Design review of a minibinder against a bacterial YbaK/aminoacyl-tRNA synthetase-associated domain-containing protein

Target sequence: MNKAAIYQLLTDRHIWHEIIEHPAVYTMADLTQVTLPHPEAEAKNLFLRDDHHANDYLVTLKGDRRLDLKAFRKTYGTRRLSFASAAELQTMLGLKAGAVTPLGLLNDASHQVHFYIDAALLEAPGIIGVHPNDNTATVYLKTADLIELIKDHGNPVTVMTP

Starting binder, 73 residues: DDDDDEDEDEDDEQILIDLDNAQDIDLEFFEFLRRFRRRIRRFFPRGIRRFLRRFFRRIVRRYRRRYRRFYRR

The two are predicted to dock like this:
């Protein structure tokens, strides 16, 4: 699914969303040049895999909150994790570097990527800003609606509590 | 089955996680570090891997010192 298909899906499902078009964000310096209306809805997305290449994880954290790999492994009983390669990102989710987003899970035909999302993103105002599989836009939607979309697609979802 | 090697791999990956979390890292340099670390893990004998890990950590420390200087000006 591309950017246009994402917008159509949200409209067809009657999901509230706000779209901000902007120049492509390729580097972290580019991110500072984009003014976005909901700074409290900012999230960081990490696409990870285990050391046996058997399990894949998309981890979404509020703002600049730190993922502690050891704590994550012990809490959720995973193997040791590392960043998935750019090739794996493209192959599994159809995403380019700089465009990692939970909406990319809608391209996971095998439903094997496990979605982990920070419970803080469900706290007021309960919205999240994500790329619509394309780094030229940011889409805001309710965090709960994002979770439901991914569950309906068939991927496992875990809400991370501290 | 070398627990120290796996723990060091996790520590090094945590360094990459922390760099990715910093919003002003050069993406091209970040991708270089990721490829370098992956090559250490996959392609080199244990003795050489320990040396290359120390080299990786030195590169990151030098980068962080340059980064802090920009922030404090």
């Amino acid at each position: 699914m591309n950017k246009a298909a994402i917008y159509q899906l949200l409209t067809d499902r009657h999901i509230w969303h706000e779209i901000i078009e902007h120049p492509a964000v390729y580097t972290m310096a580019d991110l500072t040049q984009v003014t976005l209306p909901h700074p409290e809805a900012e999230a960081k997305n990490l696409f990870l895999r285990d050391d046996h290449h058997a399990n894949d994880y998309l981890v979404t954290l509020k703002g600049d909150r730190r993922l502690d790999l050891k704590a994550f492994r012990k809490t959720y009983g995973t193997r040791r994790l590392s960043f998935a390669s750019a090739a794996e990102l493209q192959t599994m989710l159809g995403l380019k570097a700089g465009a990692v987003t939970p909406l990319g899970l809608l391209n996971d035909a095998s439903h094997q990527v496990h979605f982990y999302i920070d419970a803080a993103l469900l706290e007021a105002p309960g919205i999240i800003g994500v790329h619509p599989n394309d780094n030229t836009a940011t889409v805001y939607l309710k965090t709960a609606d994002l979770i439901e979309l991914i569950k309906d697609h068939g991927n496992p979802v875990t809400v991370m509590t501290p | 089955d070398d627990d120290d090697d796996e723990d060091e791999d996790e520590d090094d990956e945590q360094i990459l996680i922390d760099l990715d979390n910093a919003q002003d890292i050069d993406l091209e340099f970040f991708e270089f570090l990721r490829r370098f670390r992956r090559r250490i893990r996959r392609f080199f004998p244990r003795g050489i891997r320990r040396f290359l890990r120390r080299f990786f950590r030195r590169i990151v420390r030098r980068y962080r010192r340059r980064y802090r200087r920009f922030y404090r000006r």

The site on the target combined a hydrophobic patch, formed by L67, L69 and F83, with the basic residues K44, R66, R73 and R80. The binder lay against it mainly through helix 1, whose E6, D7, E10 and D18 formed salt bridges with the target's arginines. Binder Q14 hydrogen-bonded to the target's backbone, while L16, I17 and D20 gathered around target F83, joined from binder helix 2 by F30 and R34.

All complexes described here were computed models, so every outcome is a prediction rather than a measurement. Each variant was made from the best binder up to that point, called the parent sequence, and compared with it.

Variant 1. E13Q with N21L, both in helix 1, was inferior to the parent sequence by the score. Binder E13 had touched target L69 and S82 and hydrogen-bonded to the backbone of F83. Binder N21 had rested against target K44 and D64, bonding to the backbone of the latter, which a leucine side chain cannot do. The variant could not be placed reliably on the target, and the effects of the two changes could not be separated.

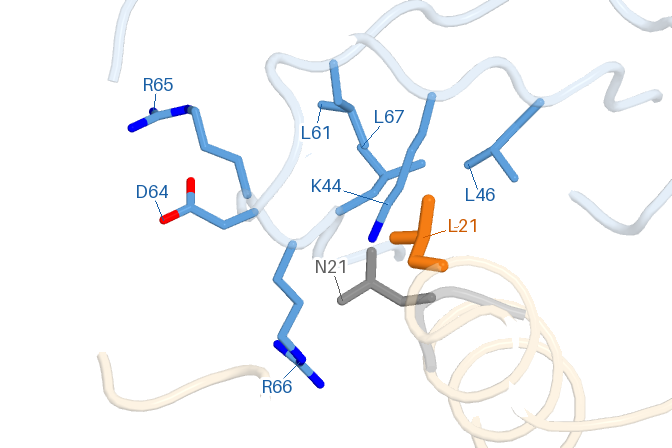
Binder N21L near target K44, L46, L61 and D64, with the old side chain in gray, the new one in orange and target residues in blue. In every panel, a dashed line is a polar contact in that particular model; the description keeps to bonds found in a majority of the models.

Variant 2. Combining I17M and D18Q in helix 1 with R34L in helix 2 gave an inferior score. In the parent sequence, I17 sat on the target's hydrophobic patch, D18 paired with target R66, and R34 met target F83 and the backbone of A84. No dependable binding mode emerged for the variant. Removing the charge at position 18 was one plausible cost, though any of the three changes could have been responsible.

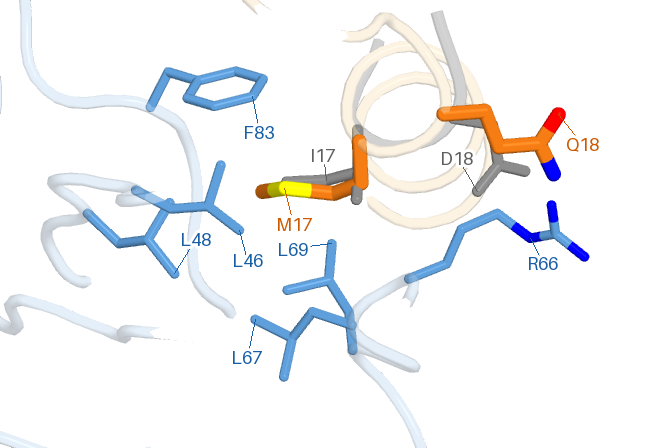
Binder I17M and D18Q beside target R66, L67, L69 and F83.

Variant 3. The single change L19R, in helix 1, was inferior by the score. Binder L19 had made no persistent contact with the target, yet with arginine there the binder's placement became uncertain. The contacts did not explain this; the leucine may have supported the binder's own fold.

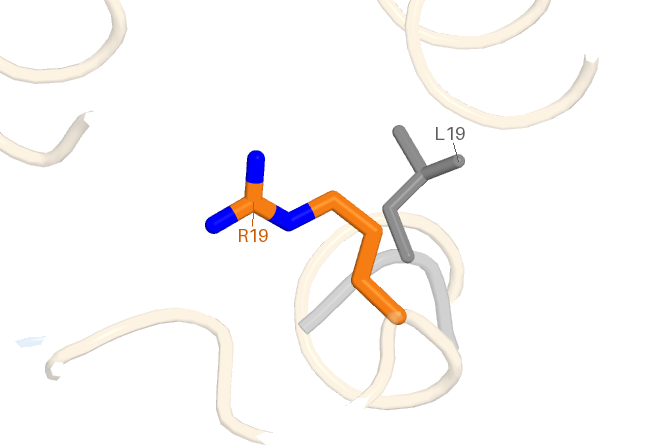
Binder L19R, with no target residue near enough to be drawn.

Variant 4. E13R, D20N and A22Y together, all in helix 1, proved inferior by the score. Binder E13 and D20 had both contacted target F83, whereas binder A22 had no regular partner on the target. The variant had no well-defined position in the model. Removing two acids and adding an arginine may have suited this basic site poorly, but no single change was isolated.

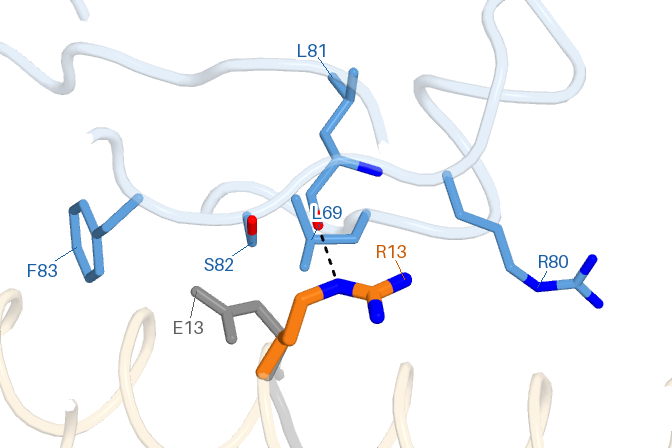
Binder E13R among target L69, R80, S82 and F83.

Variant 5. With L16A and D20M in helix 1, the score was inferior to that of the parent sequence. Both original side chains had leaned on target F83, and the variant yielded no trustworthy complex. Alanine offers an aromatic ring much less surface than leucine does, and methionine is longer than aspartate and uncharged, so either could have upset the fit around the ring.

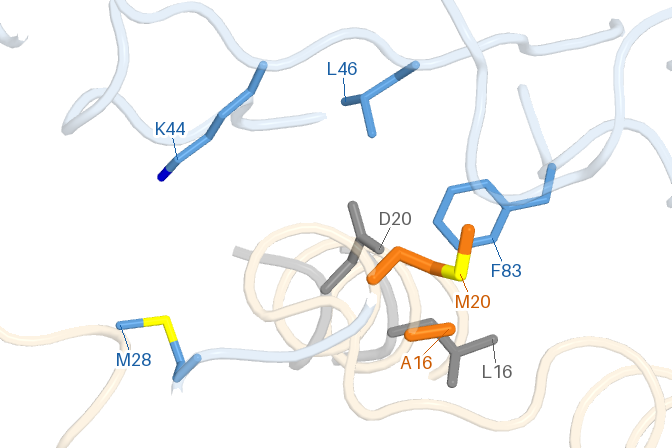
Binder L16A and D20M with target M28, K44, L46 and F83.

Variant 6. E6D and E13D, which shortened two acids in helix 1, came out about level by the score and were not carried forward. Binder D6 still touched target R80 but no longer formed a salt bridge with it. Binder D13 kept target S82 while losing L69 and the hydrogen bond to the F83 backbone. These interactions therefore seemed dispensable, the salt bridge perhaps because other binder acids lay near the same arginine.

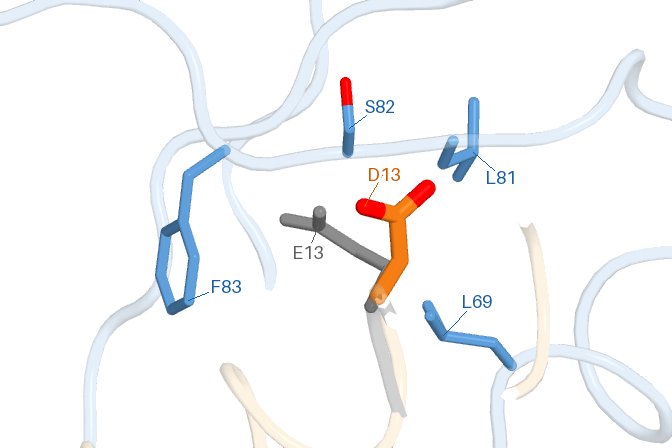
Binder E13D next to target L69, L81, S82 and F83.

Variant 7. Pairing E13P in helix 1 with R38H in helix 2 was far inferior by the score. Histidine removed a positive charge that had sat close to target R49, which might have been expected to help, but the binder found no settled position. Proline lacks the backbone NH needed for helical hydrogen bonding, so distortion of the main binding helix was the likelier cause, although it was not tested alone.

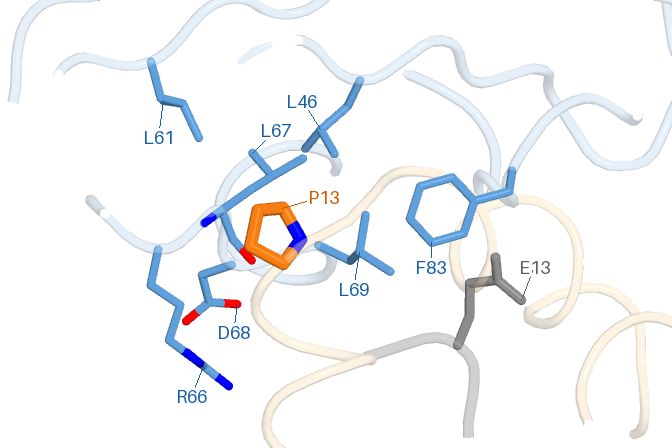
Binder E13P, overlaid on the pose of the parent sequence, with target L67, L69 and F83.

Variant 8. F55Q, in helix 3, was superior by the score, and this variant became the parent sequence. Neither phenylalanine nor glutamine made a lasting contact with the target. Elsewhere, binder R38 gained contact with target S85, and binder N21 loosened from target K44. These small shifts did not clearly explain the gain, which may have come indirectly through the arrangement of the binder's helices.

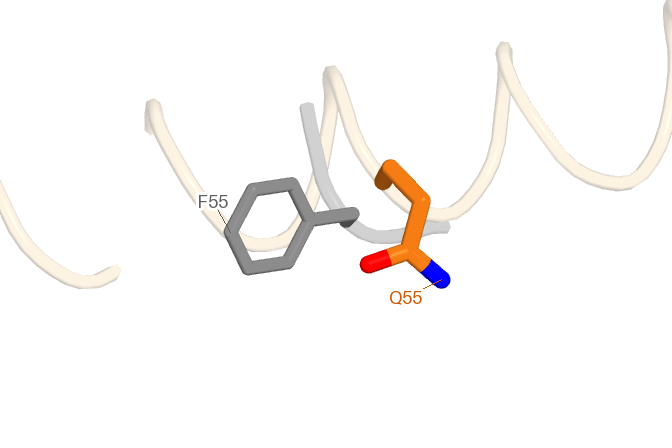
Binder F55Q, with no target residue within drawing distance.

Variant 9. E13F and Q14Y put two aromatic rings in helix 1, and the resulting score was far inferior. Binder Q14 had hydrogen-bonded to the backbone of target L67 and L69, and binder E13 to that of target F83. The variant could not be docked with any certainty. A glutamine amide can donate and accept hydrogen bonds along a stretch of backbone in a geometry tyrosine cannot copy, though crowding by either ring could also have contributed.

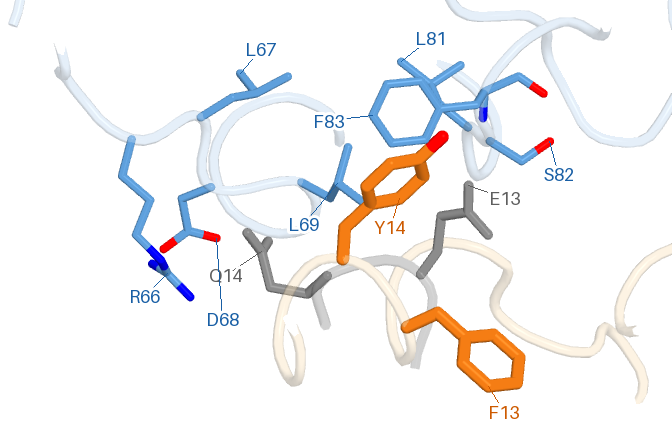
Binder E13F and Q14Y, overlaid on the pose of the parent sequence, with target R66, L67, L69 and F83.

Variant 10. By the score, R34P in helix 2 was far inferior to the parent sequence. The arginine had lain against target F83 and hydrogen-bonded to the backbone of A84; with proline, no reliable complex was predicted. Proline probably both removed that reach and disturbed the helix.

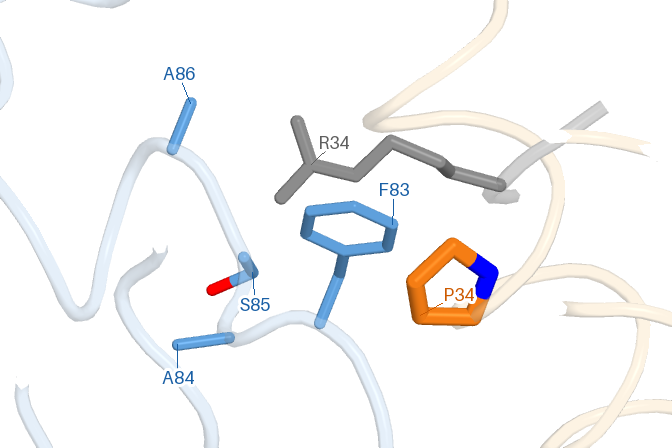
Binder R34P, overlaid on the pose of the parent sequence, near target F83, A84 and S85.

Variant 11. R34Y, at the same position, was also far inferior by the score. The binder again lacked a defined placement, even though tyrosine fits a helix much better than proline and could in principle stack on target F83. Taken together, the two variants suggested that arginine's long, flexible, charged side chain mattered in itself.

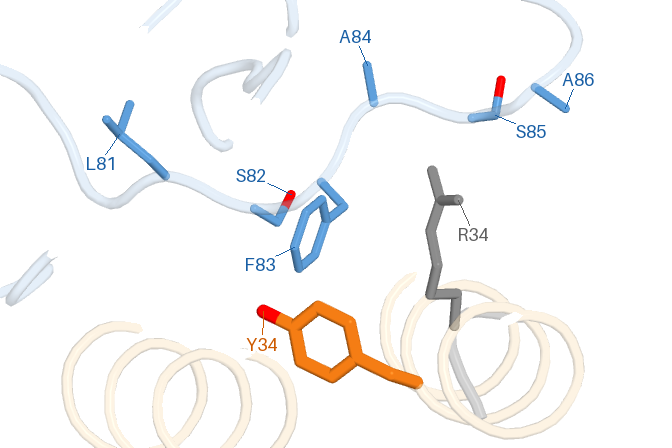
Binder R34Y, overlaid on the pose of the parent sequence, along target L81 to A86.

Variant 12. E13Q and N21L in helix 1, with R42Y in helix 2, gave a superior score, and all three entered the parent sequence. Binder N21 had only grazed the target, whereas L21 nestled against target K44, L46, L61 and R66 and hydrogen-bonded to K44 through its own backbone. Binder Q13 kept target L69 and S82 but lost the bond to F83, and binder Y42 had no consistent target contact. Binder Q23 gained a backbone-to-backbone hydrogen bond with target M28 and contact with K44, while binder R38 left target S85. The new hydrophobic packing was an attractive explanation, but E13Q and N21L had been inferior in variant 1. Their value apparently depended on F55Q, R42Y or both.

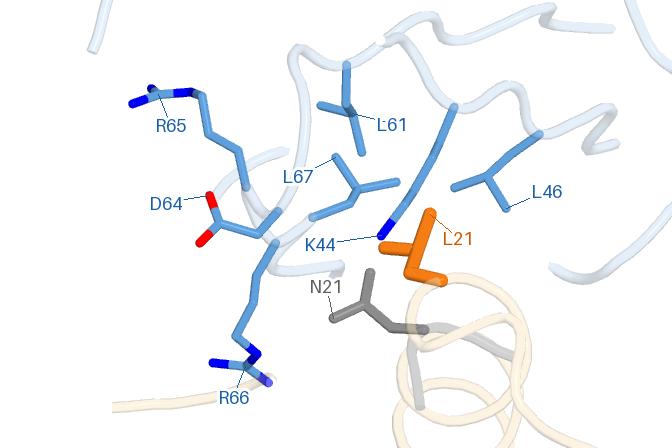
Binder N21L with target K44, L46, L61 and R66.

Variant 13. D24Y, in the loop after helix 1, was far inferior by the score. The aspartate had only brushed target M28, while the tyrosine pressed against M28 and L31, and the binder shifted. Binder I17 gained target L67, and binder D20 left target F83 for a salt bridge with K44. Binder L21 lost its hydrogen bond to target K44, and binder E10 its packing against target R80. The added loop contacts seemed to come at the expense of the wider fit.

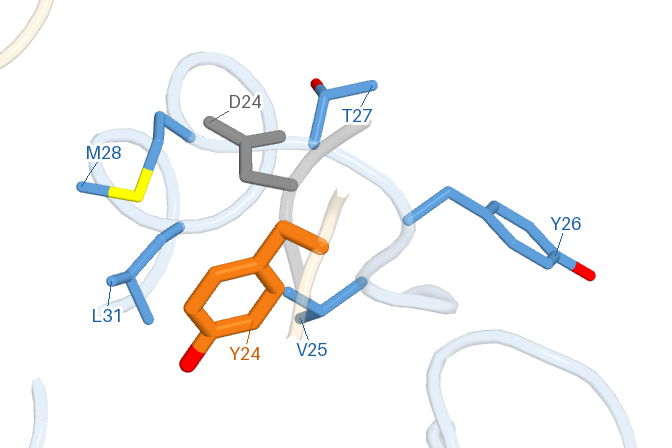
Binder D24Y near target Y26, M28 and L31, with the earlier binder overlaid on the variant's pose.

Variant 14. The helix 1 change D18H left the score far inferior. Binder D18 had formed a salt bridge with target R66, and the histidine variant had no convincing placement. Histidine is mostly neutral, as was the glutamine in variant 2, so both results were consistent with a need for negative charge here.

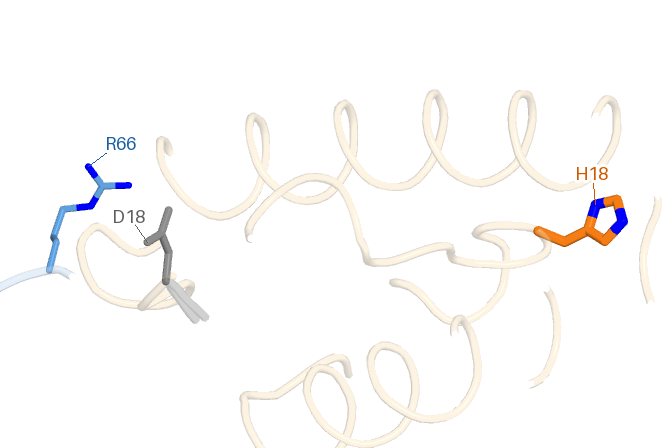
Binder D18H, overlaid on the pose of the parent sequence, opposite target R66.

Variant 15. I17V in helix 1 with Q23G in the following loop was superior by the score, and both changes were kept. Valine touched the same target residues as isoleucine: L46, L69 and F83. Glycine gave up the packing against target M28 and K44 but preserved the backbone hydrogen bond to M28. In helix 2, binder L27 gained target G98, and binder R34 traded its bond to target A84 for contact with S85. The smaller residues may have let the binder settle more comfortably, but neither could be credited alone.

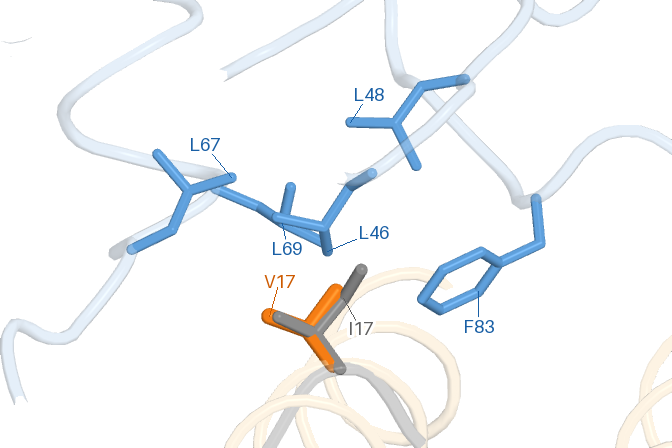
Binder I17V facing target L46, L69 and F83.

Variant 16. V17I together with L21S, both in helix 1, scored as inferior to the parent sequence. Isoleucine added contact with target L67, but serine retained only packing against target K44, losing L46, L61, R66 and the hydrogen bond. The helix 2 contact changes of variant 15 were also reversed. Loss of the leucine's hydrophobic bulk was a likely cost, although the return of isoleucine may have contributed.

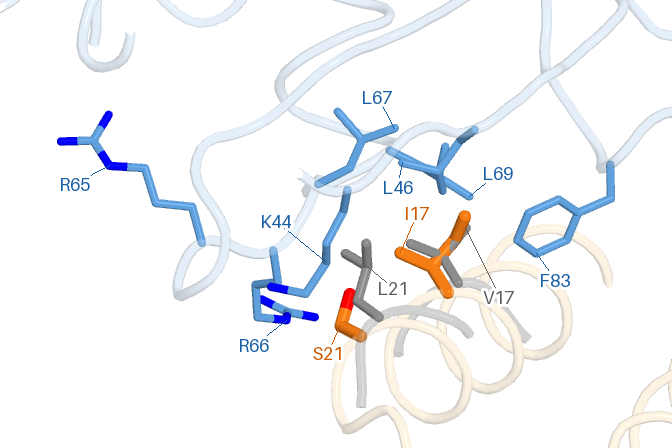
Binder V17I and L21S with target K44, L46, R66, L67 and F83.

Variant 17. On its own, D20T in helix 1 was far inferior by the score. Threonine kept the contact with target F83 and added L46. Binder Q13 gained a hydrogen bond to the backbone of target F83 but left L69, and binder R34 came off target F83. The contacts did not fully account for so large a drop. Aspartate may have helped position binder R34 or complemented target K44, which would also fit the inferior variants containing D20N and D20M.

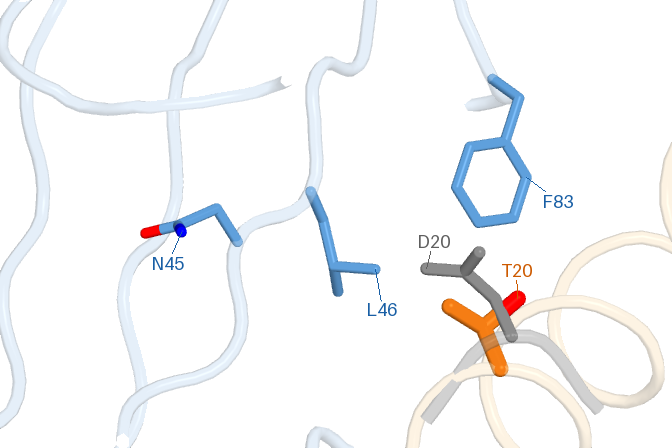
Binder D20T beside target N45, L46 and F83.

The best design overall was variant 15, which carried E13Q, I17V, N21L, Q23G, R42Y and F55Q. It was far superior to the starting binder by the score, and its interface was predicted with confidence.

Final sequence: DDDDDEDEDEDDQQILVDLDLAGDIDLEFFEFLRRFRRRIRYFFPRGIRRFLRRQFRRIVRRYRRRYRRFYRR

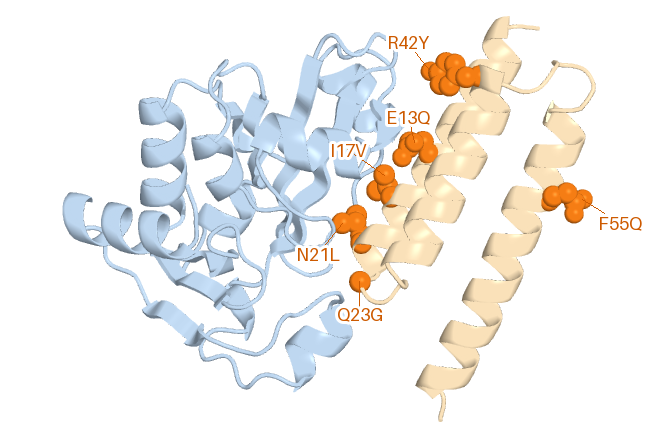
The whole final complex, with the target in pale blue, the binder in pale orange and side chains that differ from the start as orange spheres.

The predictions favored a helix that set acids against the target's arginines and aliphatic side chains against its hydrophobic surface. Binder E6, D7 and E10 paired with target R80, E10 also with target R73, and D18 with target R66. Aspartate at binder positions 18 and 20 and arginine at 34 had the clearest support, since single replacements were far inferior. Binder L16, V17, D20, F30 and R34 surrounded target F83, and binder L21 reached target L46 and L61. Binder Q14 bonded to the backbone of target L67 and L69, and binder G23 to that of target M28. The preferences for glutamine at 14, leucine at 16 and 21, and small residues at 17 and 23 rested on combined changes, while position 13 accepted glutamate, aspartate or, in the later background, glutamine.

The predictions disfavored proline in the contacting helices, the aromatic pair at binder positions 13 and 14, tyrosine at 24 or 34, and arginine at 19. Extra contacts alone did not improve predicted binding, and changes away from the interface, such as F55Q and R42Y, appeared able to alter which interface residues were favored.